# Shaping a nanobody against a Kitasatospora SCP2 domain-containing protein

The target was an SCP2 domain-containing protein from Kitasatospora: MNYTLLAEASAKLIHNPGIQARAVLNAVYVDVDPEDDRTVKISFGPGQRPGETGVDFTLLDARKAPLDTLAGNVRNGDGITGYAKKALFEVIDVWYKPVA

The starting nanobody, numbered sequentially like the target, was: EVQLVESGGGVVQPGGSLRLSCAASGFNFSRFTYYWYRQAAGIERELIAAIYTDGGTDYVDSVKGRFTISRDNSENTMYLQMNSLRAEDTGLYYCARELKLVGFGFSGPVSSSSWGQGTLVTVSS

Folding the sequences together gives this model.
């Protein structure tokens, strides 16, 4: 599995005028809200079992220190980049929309 | 900041009751399964109870019928009601959040750094 290529493809799929996304090695750094100085890091790596890919989401503060992590896992060949984009919206709901 | 904070521990006699709280902040509380763990001296942390997003619960046999896990999504808090306490229930109690986005997942502290301090329960006569 080429995790660098997955990160590059995922960054292209996620990036749009409202969401800045860039790939570095096996990870995508996503700026979800221009008024918020936190960053979401999406990391691709080995999954829980052979034939799976791990997709981990880490919330980073302004100095890139980790605040929280959420783990994802997906079968190889099942649209890993599409999974990453879809899961990002769930992650945004968790971290950027807390209940008052 | 993203955190879970345990409270409500204390010293009680055997047969007594305590209610532990786990207050959450910095994330959407209602979206997750939550767990209680406990750790007696010299023993690895053990899972004792779970409460799922739909309100379903599970318990290990040693606490079933005596402990009740509950959640209040409007207060961003989960609870552990502990009744009929025994000496073997003595230990540090920790709450944890599911880290997996969907379904069954691995659990742990809400950050990558460490578990919280926990809340101490001492059952002694």
């Amino acid at each position: 599995m080429n995790y660098t290529l997955l990160a590059e493809a995922s960054a292209k799929l996620i990036h749009n005028p409202g969401i800045q996304a860039r790939a570095v090695l096996n990870a995508v750094y996503v700026d979800v809200d221009p008024e918020d100085d936190r960053t979401v890091k999406i990391s691709f790596g080995p999954g829980q079992r052979p034939g799976e890919t791990g997709v981990d989401f880490t919330l980073l503060d302004a100095r890139k220190a980790p605040l929280d992590t959420l783990a994802g896992n997906v079968r190889n060949g099942d649209g890993i980049t599409g999974y990453a984009k879809k899961a990002l919206f769930e992650v945004i709901d968790v971290w950027y929309k807390p209940v008052a | 900041e993203v955190q879970l904070v345990e409270s409500g521990g204390g010293v009680v006699q055997p047969g007594g009751s305590l209610r532990l709280s786990c207050a959450a902040s910095g994330f959407n509380f209602s979206r997750f399964t939550y767990y209680w763990y406990r750790q007696a001296a010299g023993i690895e942390r053990e899972l004792i109870a779970a409460i799922y997003t739909d309100g379903g619960t599970d318990y290990v046999d040693s606490v079933k019928g005596r402990f009740t896990i509950s959640r209040d999504n409007s207060e961003n808090t989960m609870y552990l009601q502990m009744n009929s306490l025994r000496a073997e229930d003595t230990g540090l109690y920790y709450c944890a959040r599911e880290l997996k986005l969907v379904g069954f997942g691995f659990s742990g502290p809400v950050s990558s750094s460490s578990w919280g301090q926990g809340t101490l329960v001492t059952v002694s006569s």

All structures and shifts in binding described here were computed, not measured.

## The binder's CDR1 and CDR3 loops

The first step made Phe27Val/Arg97Asn, in CDR1 and CDR3 respectively. The starting design had no reliable placement on the target, so neither old residue had assignable contacts. The pair was predicted to weaken binding. The variant's placement was equally uncertain, leaving no structural explanation.

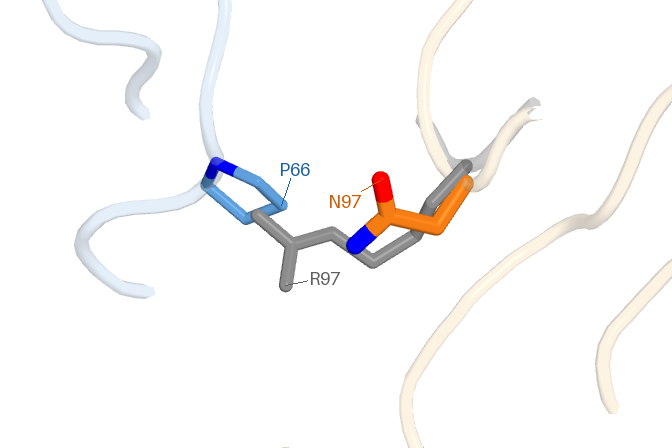
Arg97Asn near target Pro66, with the old binder laid onto the new pose, the old side chain gray, the new one orange and the target blue. These views use one predicted model apiece and draw its polar contacts as dashes; the text follows the consensus of the predictions, so the two can differ.

Phe27Trp/Phe32Ile changed two CDR1 aromatics of the starting design, again with no known partners. Predicted binding weakened, for reasons the still unsettled pose could not reveal, and the start remained the running best.

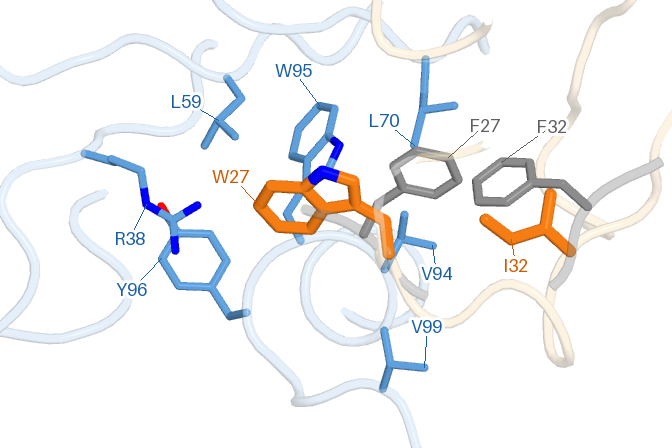
Phe27Trp/Phe32Ile with target residues including Leu70, Val94 and Trp95.

Phe104Gly/Ser107Leu altered two CDR3 residues whose contacts were likewise undefined. It was predicted to strengthen binding greatly and became the running best. In a now credible pose, Leu107 nestled against target Phe57, Leu70 and Ala71, while Gly104 grazed target Tyr83. Leucine plausibly supplied a hydrophobic anchor that serine could not, although removing the bulky phenylalanine may also have helped.

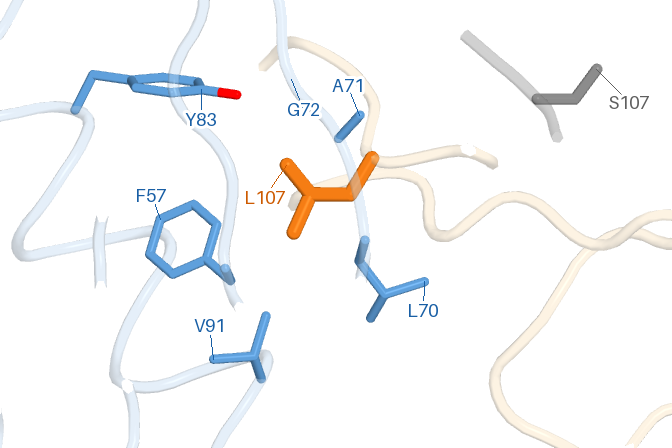
Ser107Leu among target Phe57, Leu70 and Ala71, with the old binder laid onto the new pose.

## Around the target's Glu90 and Val94

Next came Asn28Trp/Arg31Glu. Both old residues rested on target Val94; Asn28 also made a backbone hydrogen bond to it, and Arg31 formed a salt bridge with target Glu90. Modelled binding weakened sharply. Trp28 spread over target Val94, Lys97, Pro98 and Val99 but lacked the backbone bond, while Glu31 paired with target Lys97. The new contacts apparently could not replace the original polar ones.

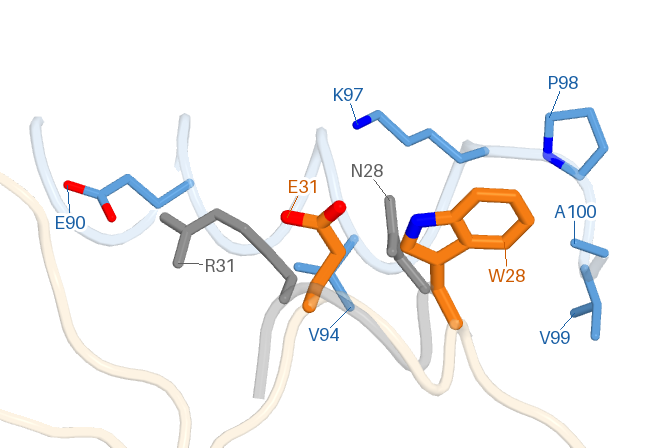
Asn28Trp/Arg31Glu beside target Glu90, Val94, Lys97 and Pro98.

Asn28Thr/Gly108Gln replaced residues that bonded, backbone to backbone, with target Val94 and Ala71 respectively. This step was predicted to strengthen binding, and both changes were carried forward. Those bonds survived, and Thr28 added hydrogen bonds to the backbone of target Asp93, Val94, Lys97 and Pro98. Binder Pro109 also settled onto target Leu70. Threonine's hydroxyl seemed suited to the exposed backbone at the helix end, while glutamine, less flexible than glycine, may have steadied CDR3.

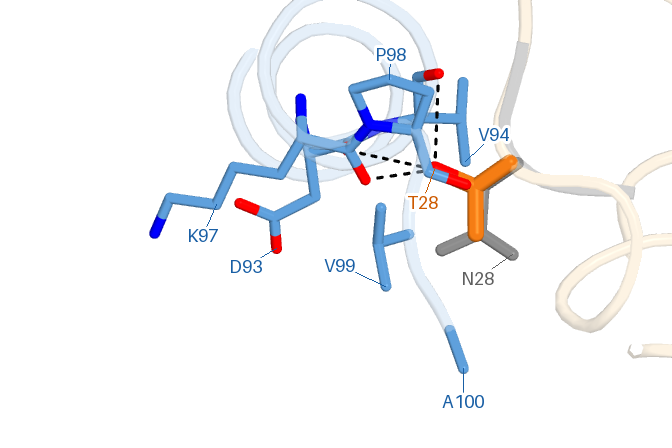
Asn28Thr with target Asp93, Val94, Lys97 and Pro98.

In Gly26Tyr/Arg31Lys, the outgoing glycine had only brushed target Trp95, whereas the arginine had engaged target Glu90 and Val94. Predicted binding fell steeply, and the binder could no longer be placed reliably. Lysine keeps the charge but lacks arginine's broad hydrogen-bonding group, and tyrosine may not have fitted where glycine sat. Either could have been responsible.

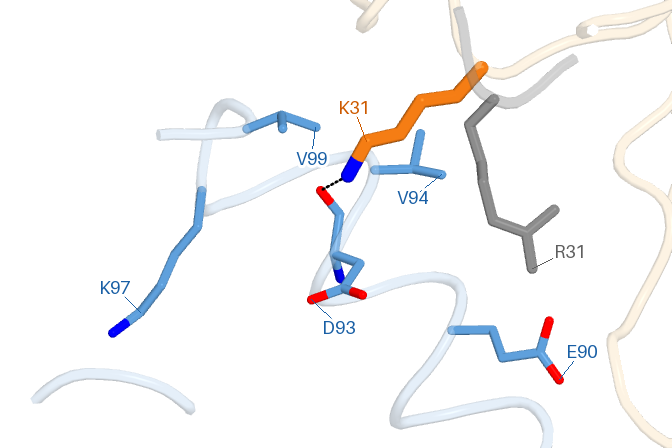
Arg31Lys near target Glu90, Asp93 and Val94.

Phe29Val/Leu101His changed a CDR1 residue lightly touching target Pro98 and a CDR3 residue seated against target Tyr83, Ala87 and Glu90. The combination was predicted to weaken binding greatly, and no dependable pose remained. Polar histidine may have suited the tyrosine and alanine surface poorly, or Phe29 may have been supporting its own loop.

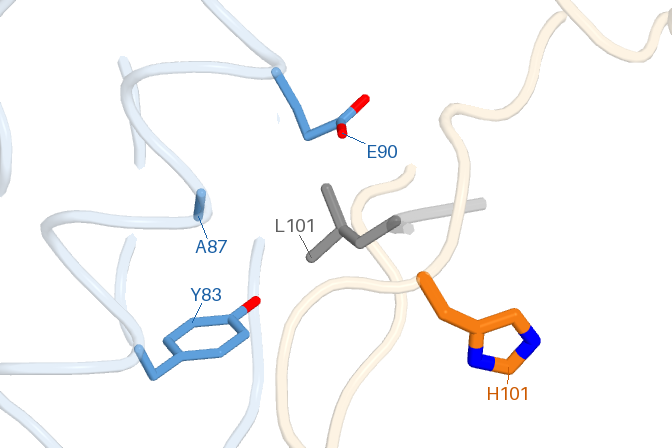
Leu101His against target Tyr83, Ala87 and Glu90.

## CDR3 along the target's strand and helix

Val110Ser/Ser111Gly involved a valine lying against target Thr69 and a serine with no lasting target contact. Binding was predicted to strengthen, making this the running best. Ser110 formed a backbone-to-backbone hydrogen bond with target Thr69, while Gly111 remained unengaged. The smaller residues perhaps let the binder's main chain align with the target strand.

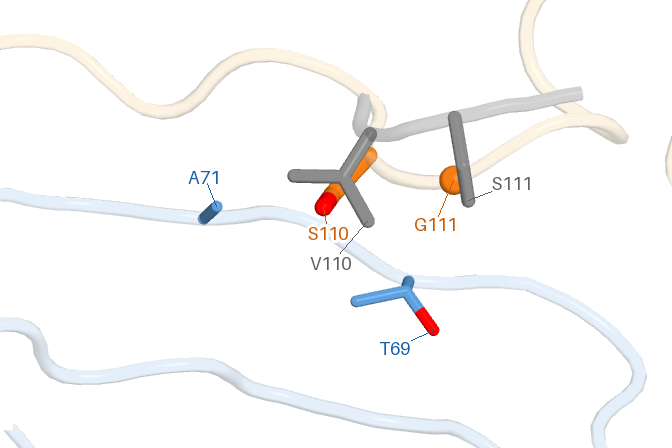
Val110Ser/Ser111Gly alongside target Thr69 and Ala71.

Val102Tyr/Ser110Asp replaced that serine, along with a valine that leaned on target Glu90 and bonded to it through the binder backbone. The prediction was for much weaker binding, with no trustworthy pose. Aspartate might have been repelled by target Asp68, although tyrosine's bulk was another possible cause.

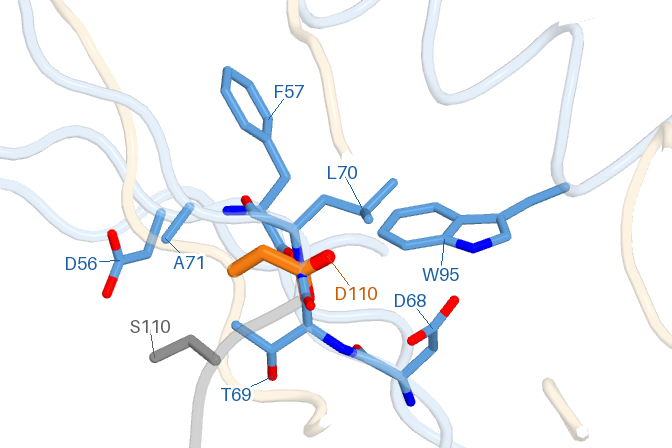
Ser110Asp near target Asp56, Asp68 and Thr69, with the variant laid onto the earlier pose.

Phe27Tyr/Val102Leu varied the same valine and a CDR1 phenylalanine that skimmed target Val94, Trp95 and Pro98. Predicted binding was essentially unchanged, so the running best stood. Both new residues reproduced the old contacts, and the backbone of binder Gly103 gained a hydrogen bond to target Glu90. These positions seemed to tolerate conservative changes.

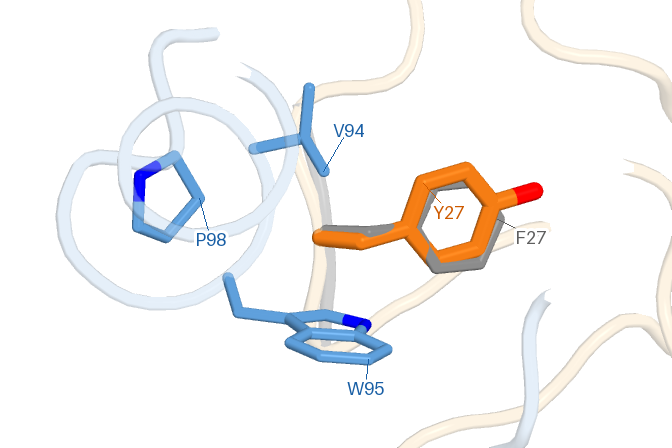
Phe27Tyr beside target Val94, Trp95 and Pro98.

Phe32Leu/Gln108Gly exchanged a ring spanning target Leu70 and Val94, and the glutamine whose backbone paired with target Ala71. It was predicted to weaken binding markedly. Leu32 reached only Val94. Gly108 kept its bond, but binder Pro109 lost target Leu70 and Ser110 lost its bond to target Thr69. A looser CDR3 and a smaller residue at 32 probably outweighed new packing by binder Leu99 on target Val91 and Val94.

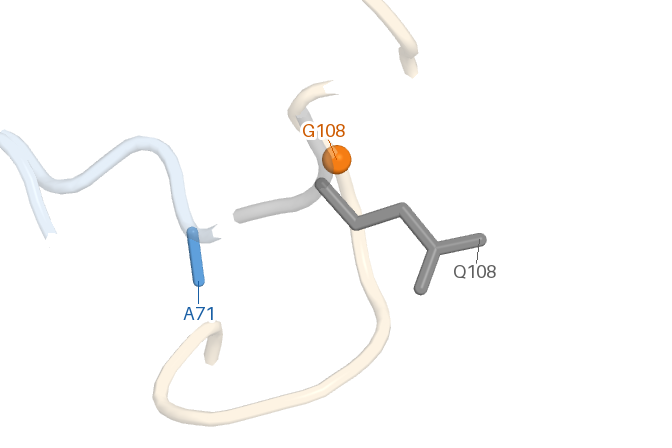
Gln108Gly opposite target Ala71.

Before Leu99Ile/Pro109Met, the leucine made glancing contact with target Val91 and Val94, and the proline sat on target Leu70. Computed binding weakened. Ile99 only brushed Val94, and Met109 made just faint contact with target Thr69 and Leu70. Proline's rigid ring may have offered a fit that flexible methionine could not hold.

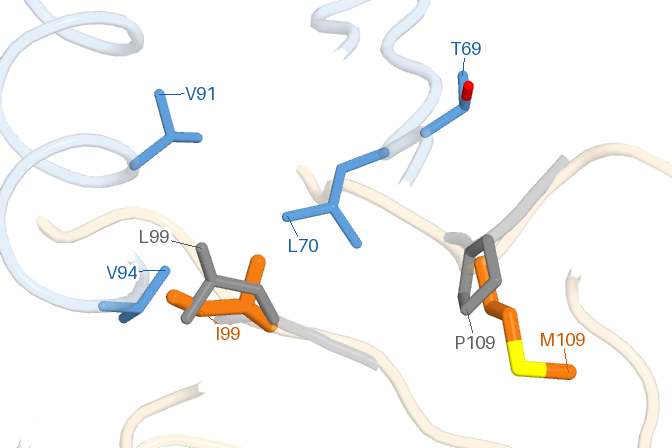
Leu99Ile/Pro109Met with target Thr69, Leu70, Val91 and Val94.

## CDR1 at the end of the target helix

Thr28Asn/Gln108Gly restored two starting residues. In the running best, Thr28 bonded to the backbone of target Asp93, Val94 and Lys97, and Gln108 to that of target Ala71. A large weakening of binding was predicted. Asn28 held only Val94, and the strand contacts of binder Pro109 and Ser110 vanished again. Their repeated loss with Gly108 suggested that glutamine helped organize its neighbours.

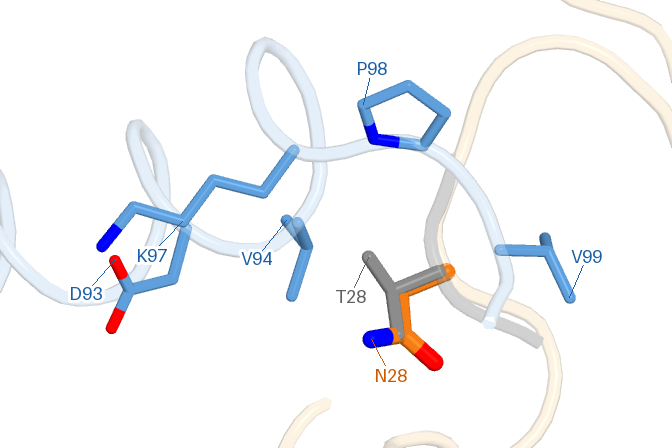
Thr28Asn facing target Asp93, Val94 and Lys97.

Thr28Asn/Gly105Pro replaced the same hydrogen-bonding threonine, together with a CDR3 glycine lacking a steady partner. This too was predicted to weaken binding greatly. Asn28 again held only target Val94, while Pro105 gained packing against target Tyr83. With Gln108 still present, the result pointed toward threonine's bonds, though strain from the proline could not be excluded.

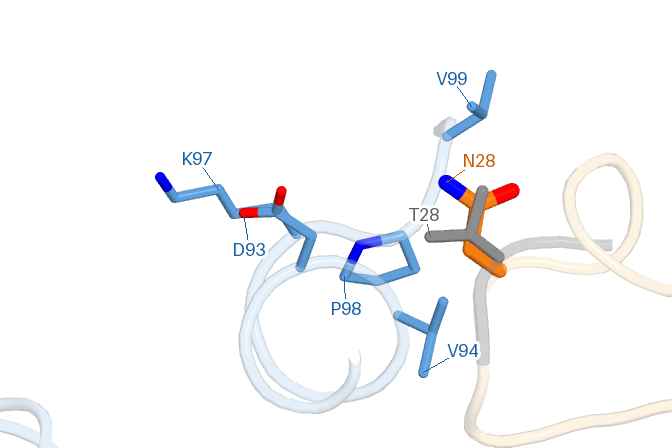
Thr28Asn with target Asp93, Val94, Lys97 and Pro98.

Phe27Asn/Phe32Met removed one ring at the fringe of target Val94, Trp95 and Pro98, and another bridging target Leu70 and Val94. Predicted binding declined. Asn27 met target Val99, Met32 scarcely reached Leu70, and binder Thr28 lost its bonds to target Val94 and Lys97. The binder's first two residues gained contacts at target Pro66 and Leu67, suggesting that it had shifted without the aromatic support.

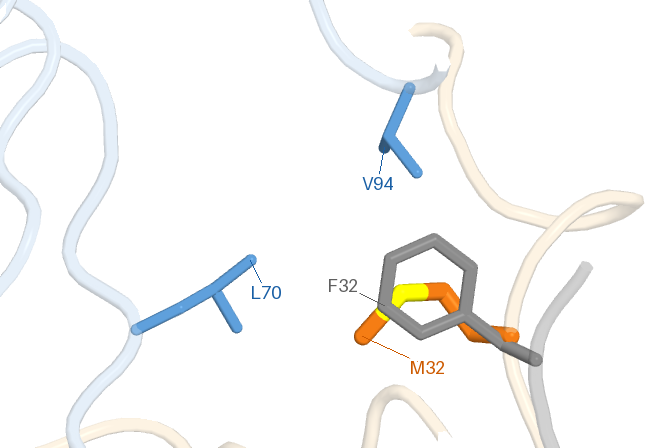
Phe32Met near target Leu70 and Val94.

Thr28Gln/Arg31Asn changed both the threonine bonded to the helix end and the arginine paired with target Glu90. The step was predicted to weaken binding. Gln28 still bonded to target Val94 and Lys97 but not Asp93, and Asn31 touched Val94 without forming a salt bridge. Polarity alone seemed insufficient; reach and charge probably mattered too.

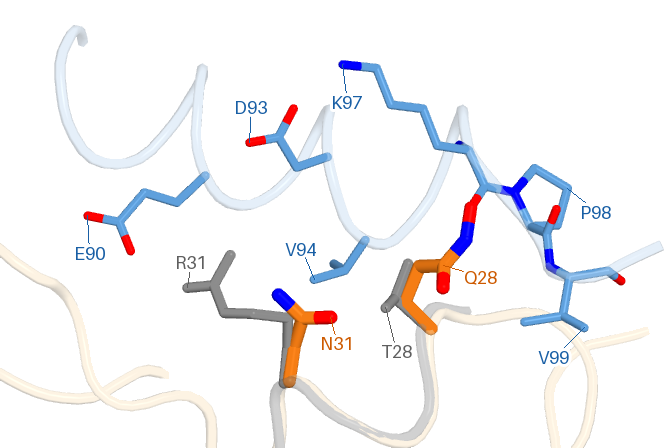
Thr28Gln/Arg31Asn with target Glu90, Asp93, Val94 and Lys97.

## CDR3 near the target's Thr69, Tyr83 and Phe57

Phe27Trp/Ser110Phe enlarged the ring that skirted target Trp95 and the serine whose backbone paired with target Thr69. Modelled binding became far weaker, and the pose was uncertain. Phenylalanine may have crowded the strand pairing, but tryptophan, also present in the second step, could have shared the blame.

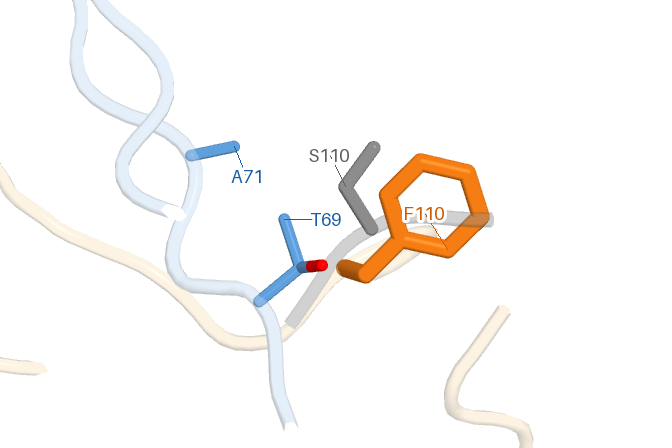
Ser110Phe beside target Thr69 and Ala71.

Leu101Asp/Phe106Trp replaced the leucine on target Tyr83, Ala87 and Glu90, and a phenylalanine marginally touching target Ala71, Gly72 and Tyr83. It was predicted to weaken binding severely, leaving no reliable placement. Aspartate would bring negative charge near Glu90 and, like histidine earlier, sacrifice hydrophobic packing. Neither change at 101 was tested alone, however.

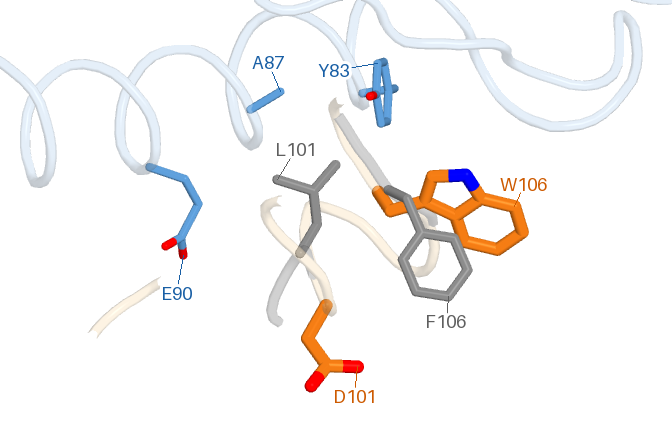
Leu101Asp/Phe106Trp with target Tyr83, Ala87 and Glu90.

Leu107Ser/Gln108Gly reverted the leucine lodged against target Phe57, Leu70 and Ala71, and the glutamine backbone-bonded to Ala71. Predicted binding dropped sharply. Like every design carrying Ser107, this one had no well-defined pose, consistent with leucine acting as an anchor, although Gly108 may have added to the loss.

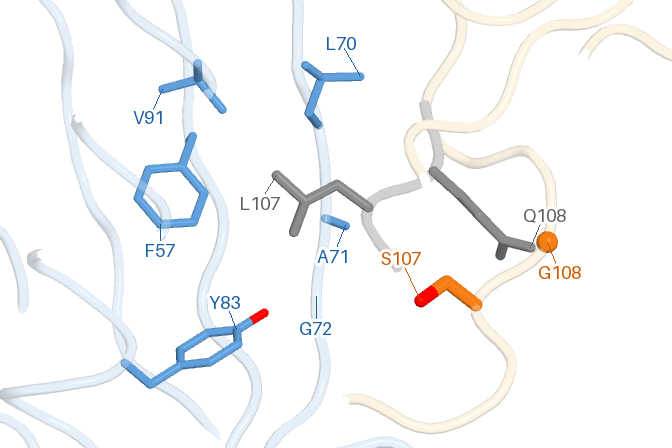
Leu107Ser/Gln108Gly near target Phe57, Leu70 and Ala71, with the variant laid onto the earlier pose.

## The whole interface

The overall best design carried Asn28Thr/Phe104Gly/Ser107Leu/Gly108Gln/Val110Ser/Ser111Gly and was predicted to bind far more strongly than the start, with a confidently modelled interface.

Its sequence was: EVQLVESGGGVVQPGGSLRLSCAASGFTFSRFTYYWYRQAAGIERELIAAIYTDGGTDYVDSVKGRFTISRDNSENTMYLQMNSLRAEDTGLYYCARELKLVGGGFLQPSGSSSWGQGTLVTVSS

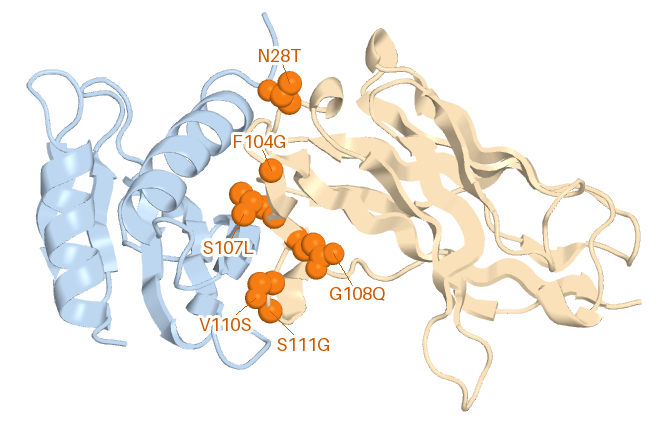
The final complex, with the target pale blue, the binder pale orange and side chains differing from the start as orange spheres.

Along the target strands, the predictions favored hydrophobic anchoring beside backbone pairing. Binder Leu107 covered target Phe57, Leu70 and Ala71. It was followed by glutamine rather than glycine at 108, proline at 109 and a small, neutral serine at 110, a stretch whose backbone paired with target Ala71 and Thr69. Nearby, binder Arg97 formed a salt bridge with target Asp68, and framework Val2 lay against target Leu67 and Asp68.

On the helical surface, they favored threonine at binder position 28 for hydrogen bonds to the helix end, arginine at 31 for target Glu90, an aromatic ring at 32 across target Leu70 and Val94, and hydrophobic leucine at 101 against target Tyr83 and Ala87. Valine or leucine served at binder position 102.

The predictions argued against polar residues at binder positions 101 and 107, glycine at 108, bulk or negative charge at 110, and longer side chains at 28. Because changes always came in pairs, these preferences remained inferences. Extra packing elsewhere repeatedly failed to compensate in predicted binding when the backbone hydrogen bonds or the salt bridge to target Glu90 were lost.